We began with a 94-residue minibinder seated on a flavin reductase like domain-containing protein from Burkholderiales. Its strands lay along the target's N-terminal tail, while its second helix and C-terminal loop rested against the folded body.

The target sequence: MIISDTVSKPRAPFKPNDTESLLNQEQQKQLRNTLASFATGVTVVTALNPEGSPLGVTVNSFASVSLDPPLVLWSQVNTAPSHSGFLKAKTIVINVLSAEQRRLAAQFSRPDVDKFAGISYSLAQCGTPVLEDCAATFICEIIDHYYGGDHTIHLCKINSFQGHAPHPLIYCRGTYIESDA

The starting design: GEPLTIEDFQDDVRRSPAYRFEDDEDPNLFYVIGLDKDGNEIARFLVARNLEHKDDDDPRFHLYEYSDDDGVYKLLYRNIDVDELFAYLFLESV

Computed backbone of the complex, before any changes:
């Protein structure tokens, strides 16, 4: 298709959205798109389920909180399939993805698949997956959970951390920003 | 890890309770419909293959979102790859 700023196509009748929220659905889309102007790194958070199977989820909500004590946070949408697992998890790993790891970002975003199939990882002492070739690794303990509206804020204490050579993956306005290094 | 394909993306849309997949008569176009918890349409996207990008191993797409106010699909992101399509629809907290 030759690019155009608009496309006219027929569509089925559309019912009005839920009006019980503080913002309507169109306003929520605009908020999300506006928030995307804040460039972020991309992380995959890994853990173990209570039965020992691995968990992993891609988020861009990672933020620093404190150096003393060493604290970070990330937020997770309450409807995520992995949400109950992360509420029960003690040890997690925050894997800061490199510029070469767009594929991992996509893989750990996928619904209803074995996210770890074909993925190279090692195990932390506790058995939690640690993804290879990342830009940085934080081995953390979740110490609290806070109400964040439609998200849960996970507060984490850093137990160990390592920066690595690969440059980080950068996400902004719906695209990955190419890193010239 | 095998590269993710546009077919993987389309299949994930079909599997997700958050979305519905719809074909177009033009095989280079398809739709992704965002659904609320009750299954009602809350967003509508058009994904168009960029035919000016001639690399079949790295296909590119234009992403459009339907504007109820204007009655047309408006360009949201130009010439994005499969990984960026996954990020827009499936990455949490975007």
């Amino acid at each position: 298709m030759i690019i155009s700023d608009t496309v006219s196509k027929p569509r089925a009748p559309f019912k009005p959205n839920d009006t019980e929220s503080l913002l309507n659905q169109e306003q929520q889309k605009q908020l999300r798109n506006t928030l995307a102007s804040f460039a972020t790194g991309v992380t995959v958070v890994t853990a173990l389920n209570p039965e020992g199977s691995p968990l992993g989820v891609t988020v861009n909500s990672f933020a620093s909180v404190s150096l003393d004590p060493p604290l970070v946070l990330w937020s997770q949408v309450n409807t995520a399939p992995s949400h109950s697992g992360f509420l029960k998890a003690k040890t997690i790993v925050i894997n800061v993805l490199s510029a070469e790891q767009r594929r991992l970002a996509a893989q750990f975003s996928r619904p209803d698949v074995d996210k770890f199939a074909g993925i190279s990882y090692s195990l932390a002492q506790c058995g939690t997956p640690v993804l290879e070739d990342c830009a940085a690794t934080f081995i953390c303990e979740i110490i609290d959970h806070y109400y964040g509206g439609d998200h849960t804020i996970h507060l984490c204490k850093i137990n160990s951390f390592q920066g690595h050579a690969p440059h980080p993956l950068i996400y902004c306005r719906g695209t990955y920003i190419e890193s010239d290094a | 890890g095998e590269p993710l394909t546009i077919e993987d993306f389309q299949d994930d849309v079909r599997r997700s309770p958050a979305y519905r997949f719809e074909d177009d008569e033009d095989p280079n176009l398809f739709y992704v419909i965002g659904l609320d918890k009750d299954g009602n349409e809350i967003a509508r996207f058009l994904v168009a293959r960029n035919l000016e990008h001639k690399d079949d191993d790295d296909p590119r797409f234009h992403l459009y979102e339907y504007s109820d106010d204007d009655g047309v699909y408006k360009l949201l992101y130009r010439n994005i790859d499969v990984d960026e399509l996954f990020a827009y629809l499936f990455l949490e907290s975007v």

Every structure and outcome here came from a model's prediction, and none from an experiment.

The target presented many positive charges. Binder Asp12 paired with target Arg110, binder Glu84 with target Arg102, and binder Glu41 and Asp68 with target Arg11. Each trial altered the current lead, meaning the best design so far, and was compared with it.

Trial 1 changed Leu76 to Asn, which was expected to leave the complex about as stable. Both side chains, on the fifth strand, only grazed target Asn33, so polarity probably mattered little there. We kept the starting design.

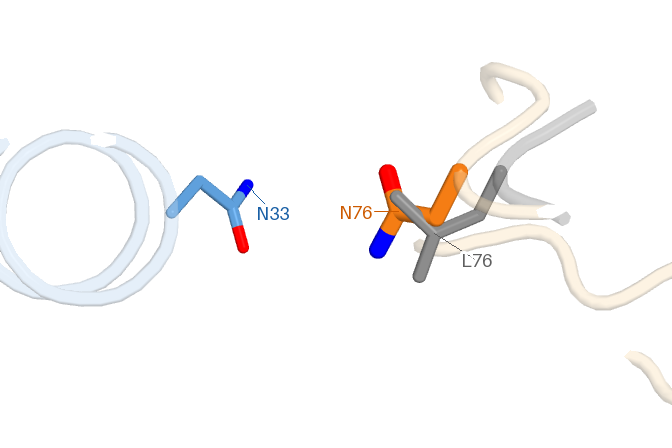
Leu76 to Asn beside target Asn33, with the old side chain gray, the new one orange and target residues blue. The close-ups each come from a single predicted structure, whose polar contacts are dashed; only those that persist from model to model count as bonds in the text.

In trial 2, with Glu84 to Trp and Glu92 to Asn present, the binder's predicted hold loosened greatly. From the second helix, Glu84 had paired with target Arg102 and hydrogen-bonded to the backbone of target Tyr176. Glu92, in the last loop, had rested against target Val57 and Val77. The variant could not be placed reliably, and this trial alone could not divide the blame.

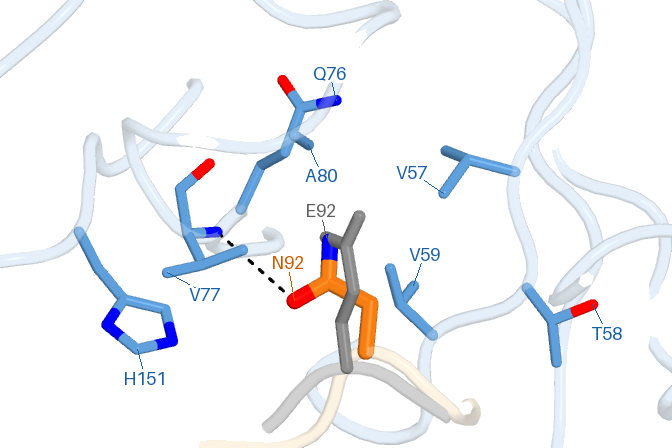
Glu92 to Asn near target Val57, Thr58 and Val77.

Once trial 3 introduced Glu84 to Trp alone, the design became a weaker binder in the prediction, again without a dependable placement. An indole cannot replace a carboxylate's salt bridge to target Arg102, which may explain the loss. The earlier pair had fared worse still, suggesting that Asn92 added harm.

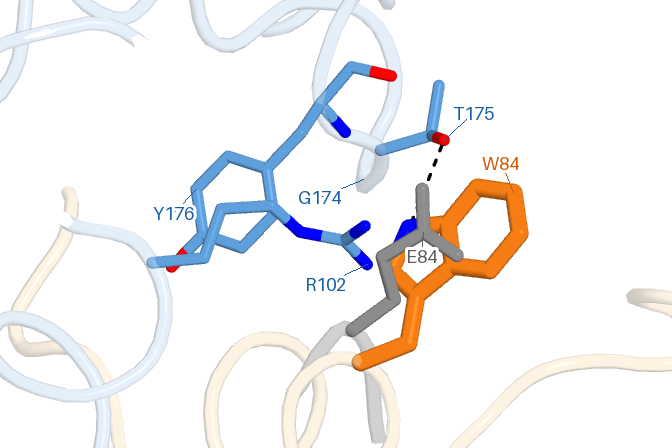
Glu84 to Trp near target Arg102, Thr175 and Tyr176.

Trial 4 modified the binder through Ile42 to Val, and its computed affinity held roughly steady. Both residues, on the third strand, leaned against target Gln25, so the extra carbon seemed dispensable.

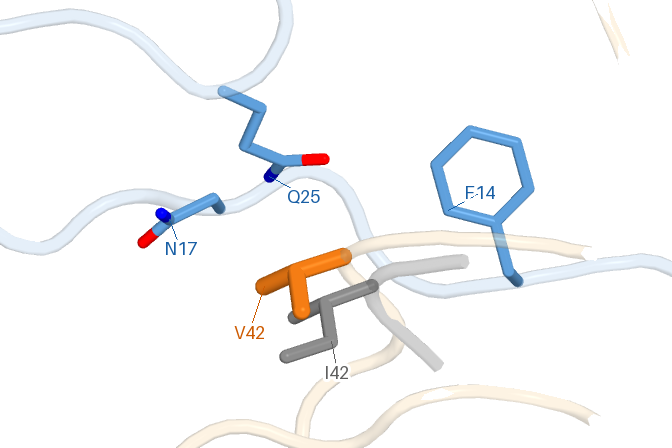
Ile42 to Val near target Phe14, Asn17 and Gln25.

Trial 5's mutant, Asp68 to Trp, was predicted to bind much as the current lead did. This loop position gave up a salt bridge with target Arg11 for backbone hydrogen bonds and packing along target Pro13 to Pro16. Gains and losses may have cancelled, and the starting design stayed.

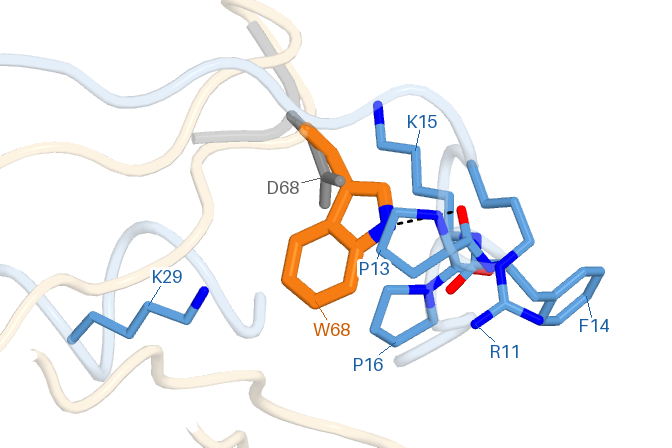
Asp68 to Trp near target Arg11, Pro13 and Phe14.

With Arg44 to Asp and Leu91 to Met built in for trial 6, the target was predicted to find the binder a far tighter partner. On the third strand, Arg44 had held a positive charge beside target Arg11, and Asp turned that repulsion into a salt bridge. In the last loop, flexible Met kept leucine's contacts with target Thr58, Val59 and Asn60 and also reached Tyr171. Either could have driven the gain, and both entered the current lead.

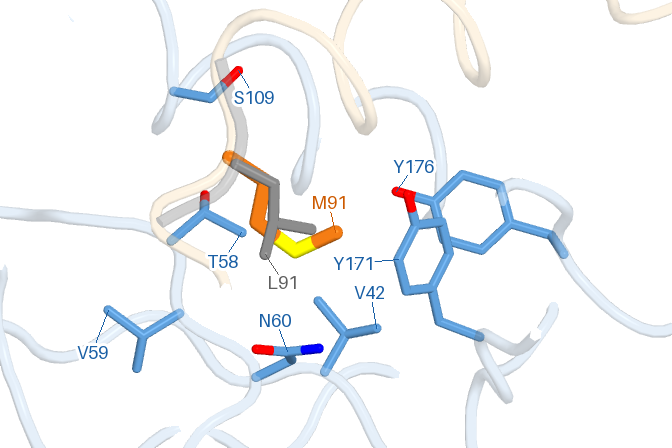
Leu91 to Met near target Thr58, Val59, Asn60 and Tyr171.

Trial 7 combined Asp83 to Ala with Ser93 to Asn, and was expected to leave the complex essentially unchanged. Ala83, on the second helix, still touched target Arg102. Near the binder's end, where serine had made little contact, Asn93 hydrogen-bonded to target Ser61, Ser75 and His151. Such bonds may only repay the cost of shedding water. Neither substitution was kept.

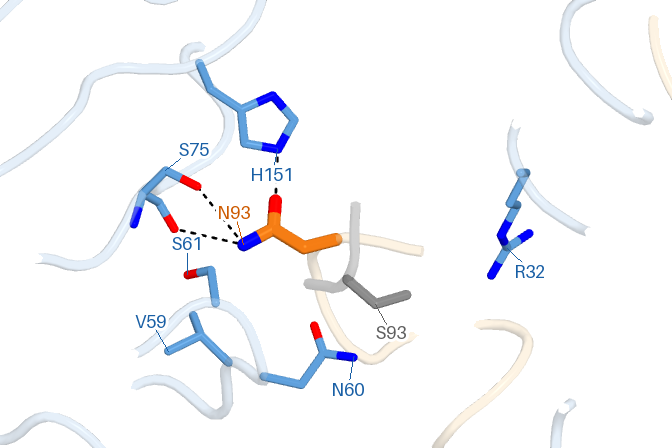
Ser93 to Asn near target Ser61, Ser75 and His151.

With Leu4 to Thr and Tyr73 to Phe present in trial 8, the modelled hold loosened. Leu4, in the opening loop, had nestled against target Ala106 and Arg110, whereas the smaller Thr merely brushed target Arg103. On the fifth strand, Phe73 preserved the backbone bond to target Val7 and the nearby packing. That made losing leucine the likelier cause, though it was not tested alone.

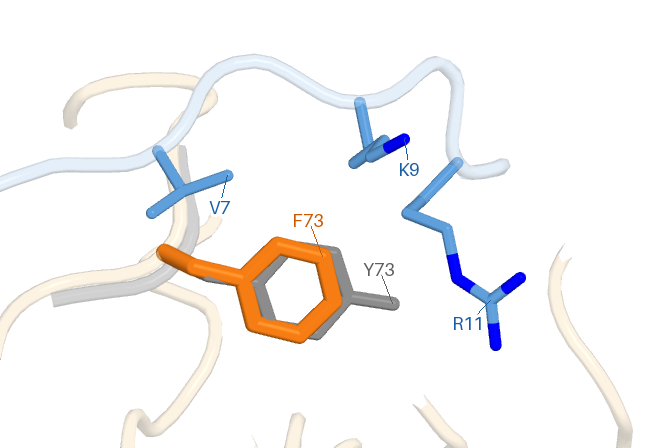
Tyr73 to Phe near target Val7, Lys9 and Arg11.

Once trial 9 introduced Tyr66 to Glu, Glu84 to Gln and Phe90 to Ile, the design became a far weaker binder by prediction. Tyr66, on the fourth strand, had lain against target Arg11, and Phe90, on the second helix, against target Ser109 and Pro111. No trustworthy arrangement emerged. Removing the charge that faced target Arg102 fitted the earlier losses at binder position 84, but two aromatic rings had gone too.

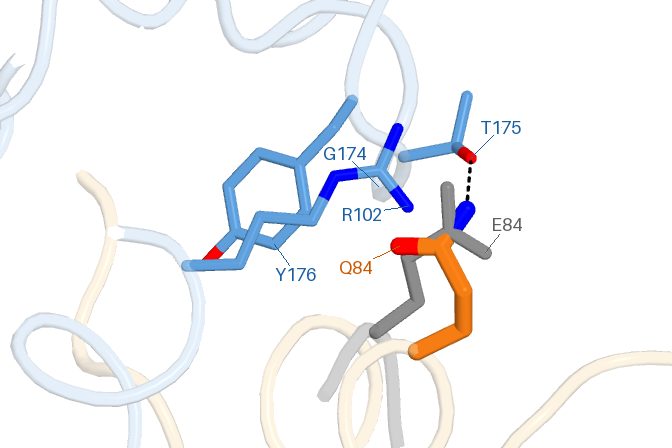
Glu84 to Gln near target Arg102, Thr175 and Tyr176.

Trial 10 altered the binder through Lys74 to Asn, and predicted affinity stayed about level. This fifth-strand position scarcely met target Asp5 and Thr6 with either residue, so there was apparently little to lose.

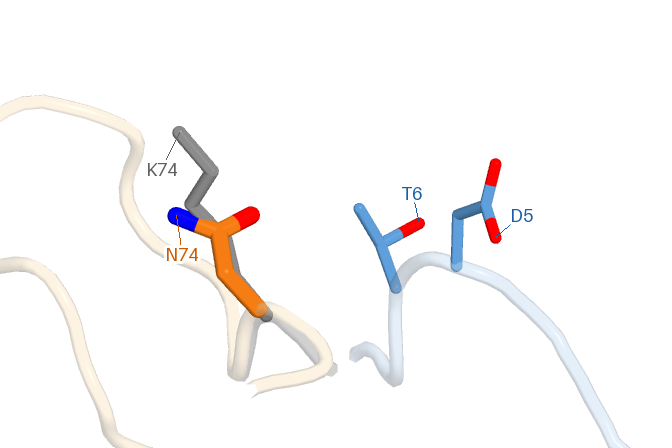
Lys74 to Asn near target Asp5 and Thr6.

Trial 11's mutant, Tyr66 to Asp with Asp83 to Glu, was expected to bind about as avidly as the current lead. Asp66 exchanged packing against target Arg11 for salt bridges with target Lys9 and Lys29, and the longer Glu83 paired with target Arg102. However, binder Asp24 lost its bridge to target Lys9, so the new pairs may partly have replaced existing attraction. Neither substitution was carried forward.

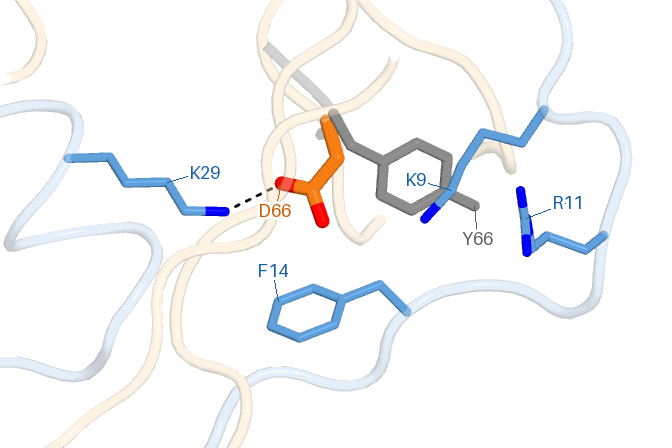
Tyr66 to Asp near target Lys9, Arg11, Phe14 and Lys29.

With Glu2 to Asp and Tyr77 to Ala built in for trial 12, the target was predicted to find much the same partner. Binder position 2 stayed at the fringe, near target Arg103. On the fifth strand, Ala77 largely let go of target Arg173 and Gly174, but binder Tyr88 picked up contact with that glycine, perhaps compensating. The current lead stood.

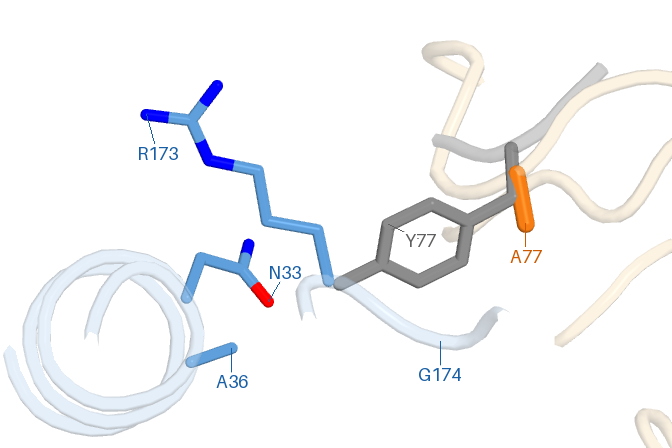
Tyr77 to Ala near target Arg173 and Gly174.

Trial 13 brought Asp12 to Glu, Asn40 to Asp and Asp68 to Thr, together expected to weaken the complex greatly. In the loops, Asp40 gained a salt bridge with target Lys15, and Thr68 traded a repulsion from target Glu26 for contact with target Phe14. On the first helix, Glu12 kept the bridge to target Arg110 but approached the negative target Asp112. That may have hurt, although the contacts did not explain so large a loss.

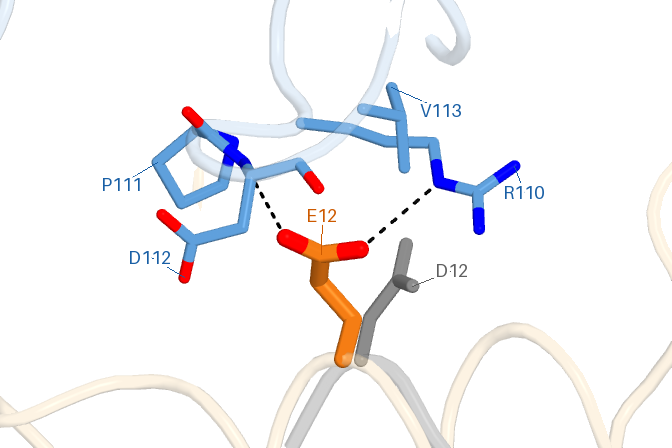
Asp12 to Glu near target Arg110, Pro111 and Asp112.

With Leu4 to Tyr, Phe86 to Trp and Ala87 to Tyr present in trial 14, the computed hold loosened sharply. Leu4 and Phe86 had shared target Ala106 and Arg110, while Ala87, on the second helix, had tucked against target Tyr171 and Tyr176. All three grew, so crowding was plausible, but there was no reliable structure to confirm it.

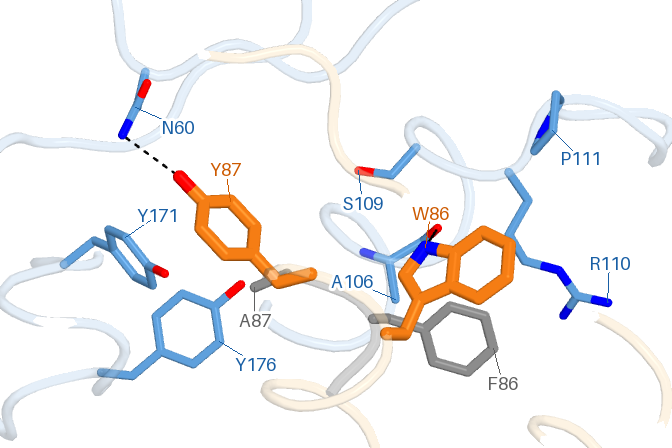
Phe86 to Trp and Ala87 to Tyr near target Ala106, Arg110, Tyr171 and Tyr176.

Once trial 15 introduced Phe86 to Tyr, the design became a tighter binder in the prediction, and the current lead. The ring still sat against target Ala106 and Arg110, while binder Asp12 gained packing with target Arg110, and binder Arg15 with target Pro111 and Val113. The hydroxyl showed no hydrogen bond to the target, so it may have helped by settling the neighbouring first helix.

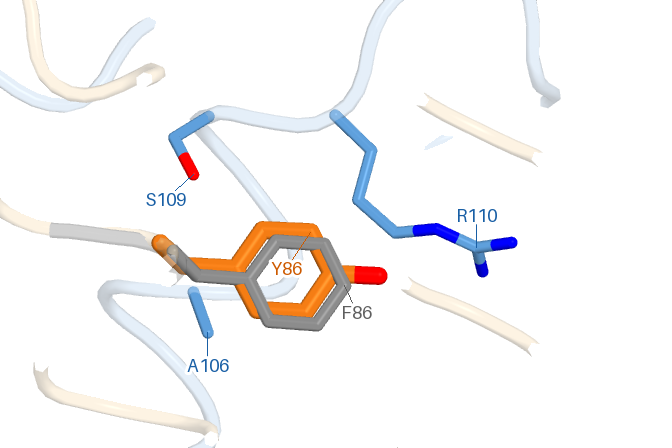
Phe86 to Tyr near target Ala106, Ser109 and Arg110.

Trial 16 modified the binder through Arg15 to Lys, Tyr88 to Asn and Glu92 to Asp, and its predicted affinity rose. Lys15 remained near the like charge of target Arg110 but added hydrogen bonds to the backbone of target Pro111 and Asp112. On the second helix, Asn88 left tyrosine's partners, target Arg32 and Asn33, to bond with target Tyr171 and the Gly174 backbone. The shorter Asp92 gained bonds to target His151 and the Val77 backbone. Better-placed polar groups probably helped, though none could be credited alone, and all three joined the current lead.

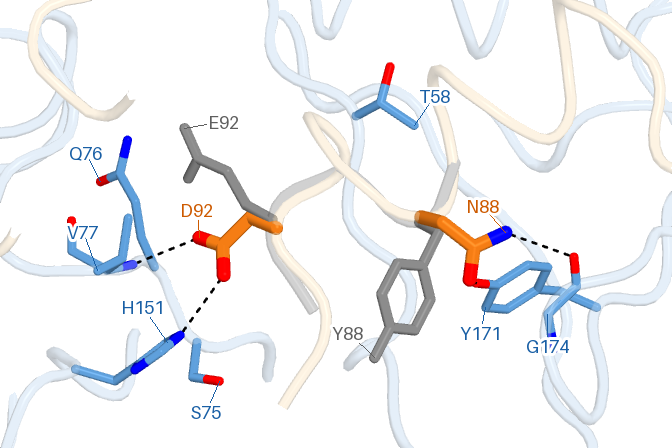
Glu92 to Asp and Tyr88 to Asn near target Val77, His151, Tyr171 and Gly174.

Trial 17's mutant, with Ser67 to Lys, Asp68 to His and Tyr77 to Asn, was expected to bind about as well as the current lead. On the fourth strand, Lys67 replaced a hydrogen bond to target Glu26 with a salt bridge. His68 shed both a repulsion from that glutamate and a bridge to target Lys29, while Asn77 bonded to the backbone of target Arg173 instead of packing against the residue. The exchanges seemed to balance, and none was kept.

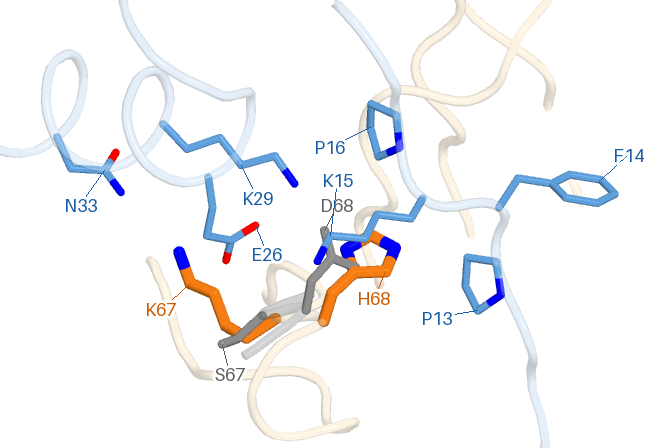
Asp68 to His and Ser67 to Lys near target Phe14, Glu26 and Lys29.

The best design was therefore the one from trial 16, predicted to bind far better than the start. It carried Arg15 to Lys, Arg44 to Asp, Phe86 to Tyr, Tyr88 to Asn, Leu91 to Met and Glu92 to Asp.

Its sequence: GEPLTIEDFQDDVRKSPAYRFEDDEDPNLFYVIGLDKDGNEIADFLVARNLEHKDDDDPRFHLYEYSDDDGVYKLLYRNIDVDELYANLFMDSV

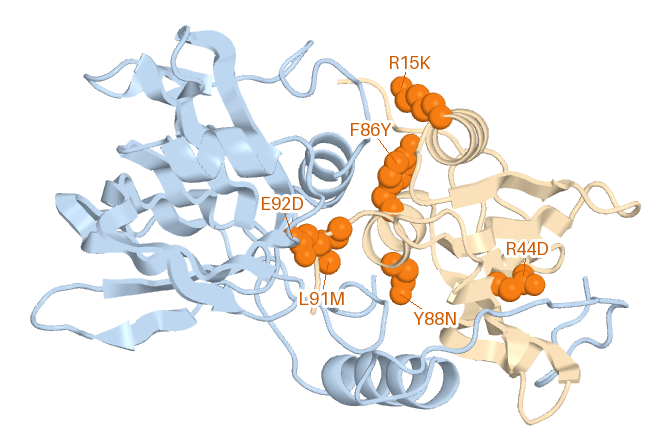
The final complex, with the target pale blue, the binder pale orange and the side chains that differ from the start as orange spheres.

So what did this target want? The predictions favored acids facing its arginines: binder Glu84 at target Arg102, Asp44 at target Arg11 and Asp12 at target Arg110, with Glu84 the only one tested alone. They favored close packing from binder Leu4, Tyr86, a small Ala87, Phe90 and a flexible Met91, along with hydrogen bonds from binder Lys15, Asn88 and Asp92. The binder's strands held the target's tail partly through backbone bonds.

Binder positions 42, 74 and 76 tolerated the substitutions tried, and extra polar contacts did not by themselves bring a gain. The predictions argued against replacing Glu84 and, less certainly because those substitutions came in groups, against shrinking Leu4, lengthening Asp12 or adding large rings together at binder positions 4, 86 and 87.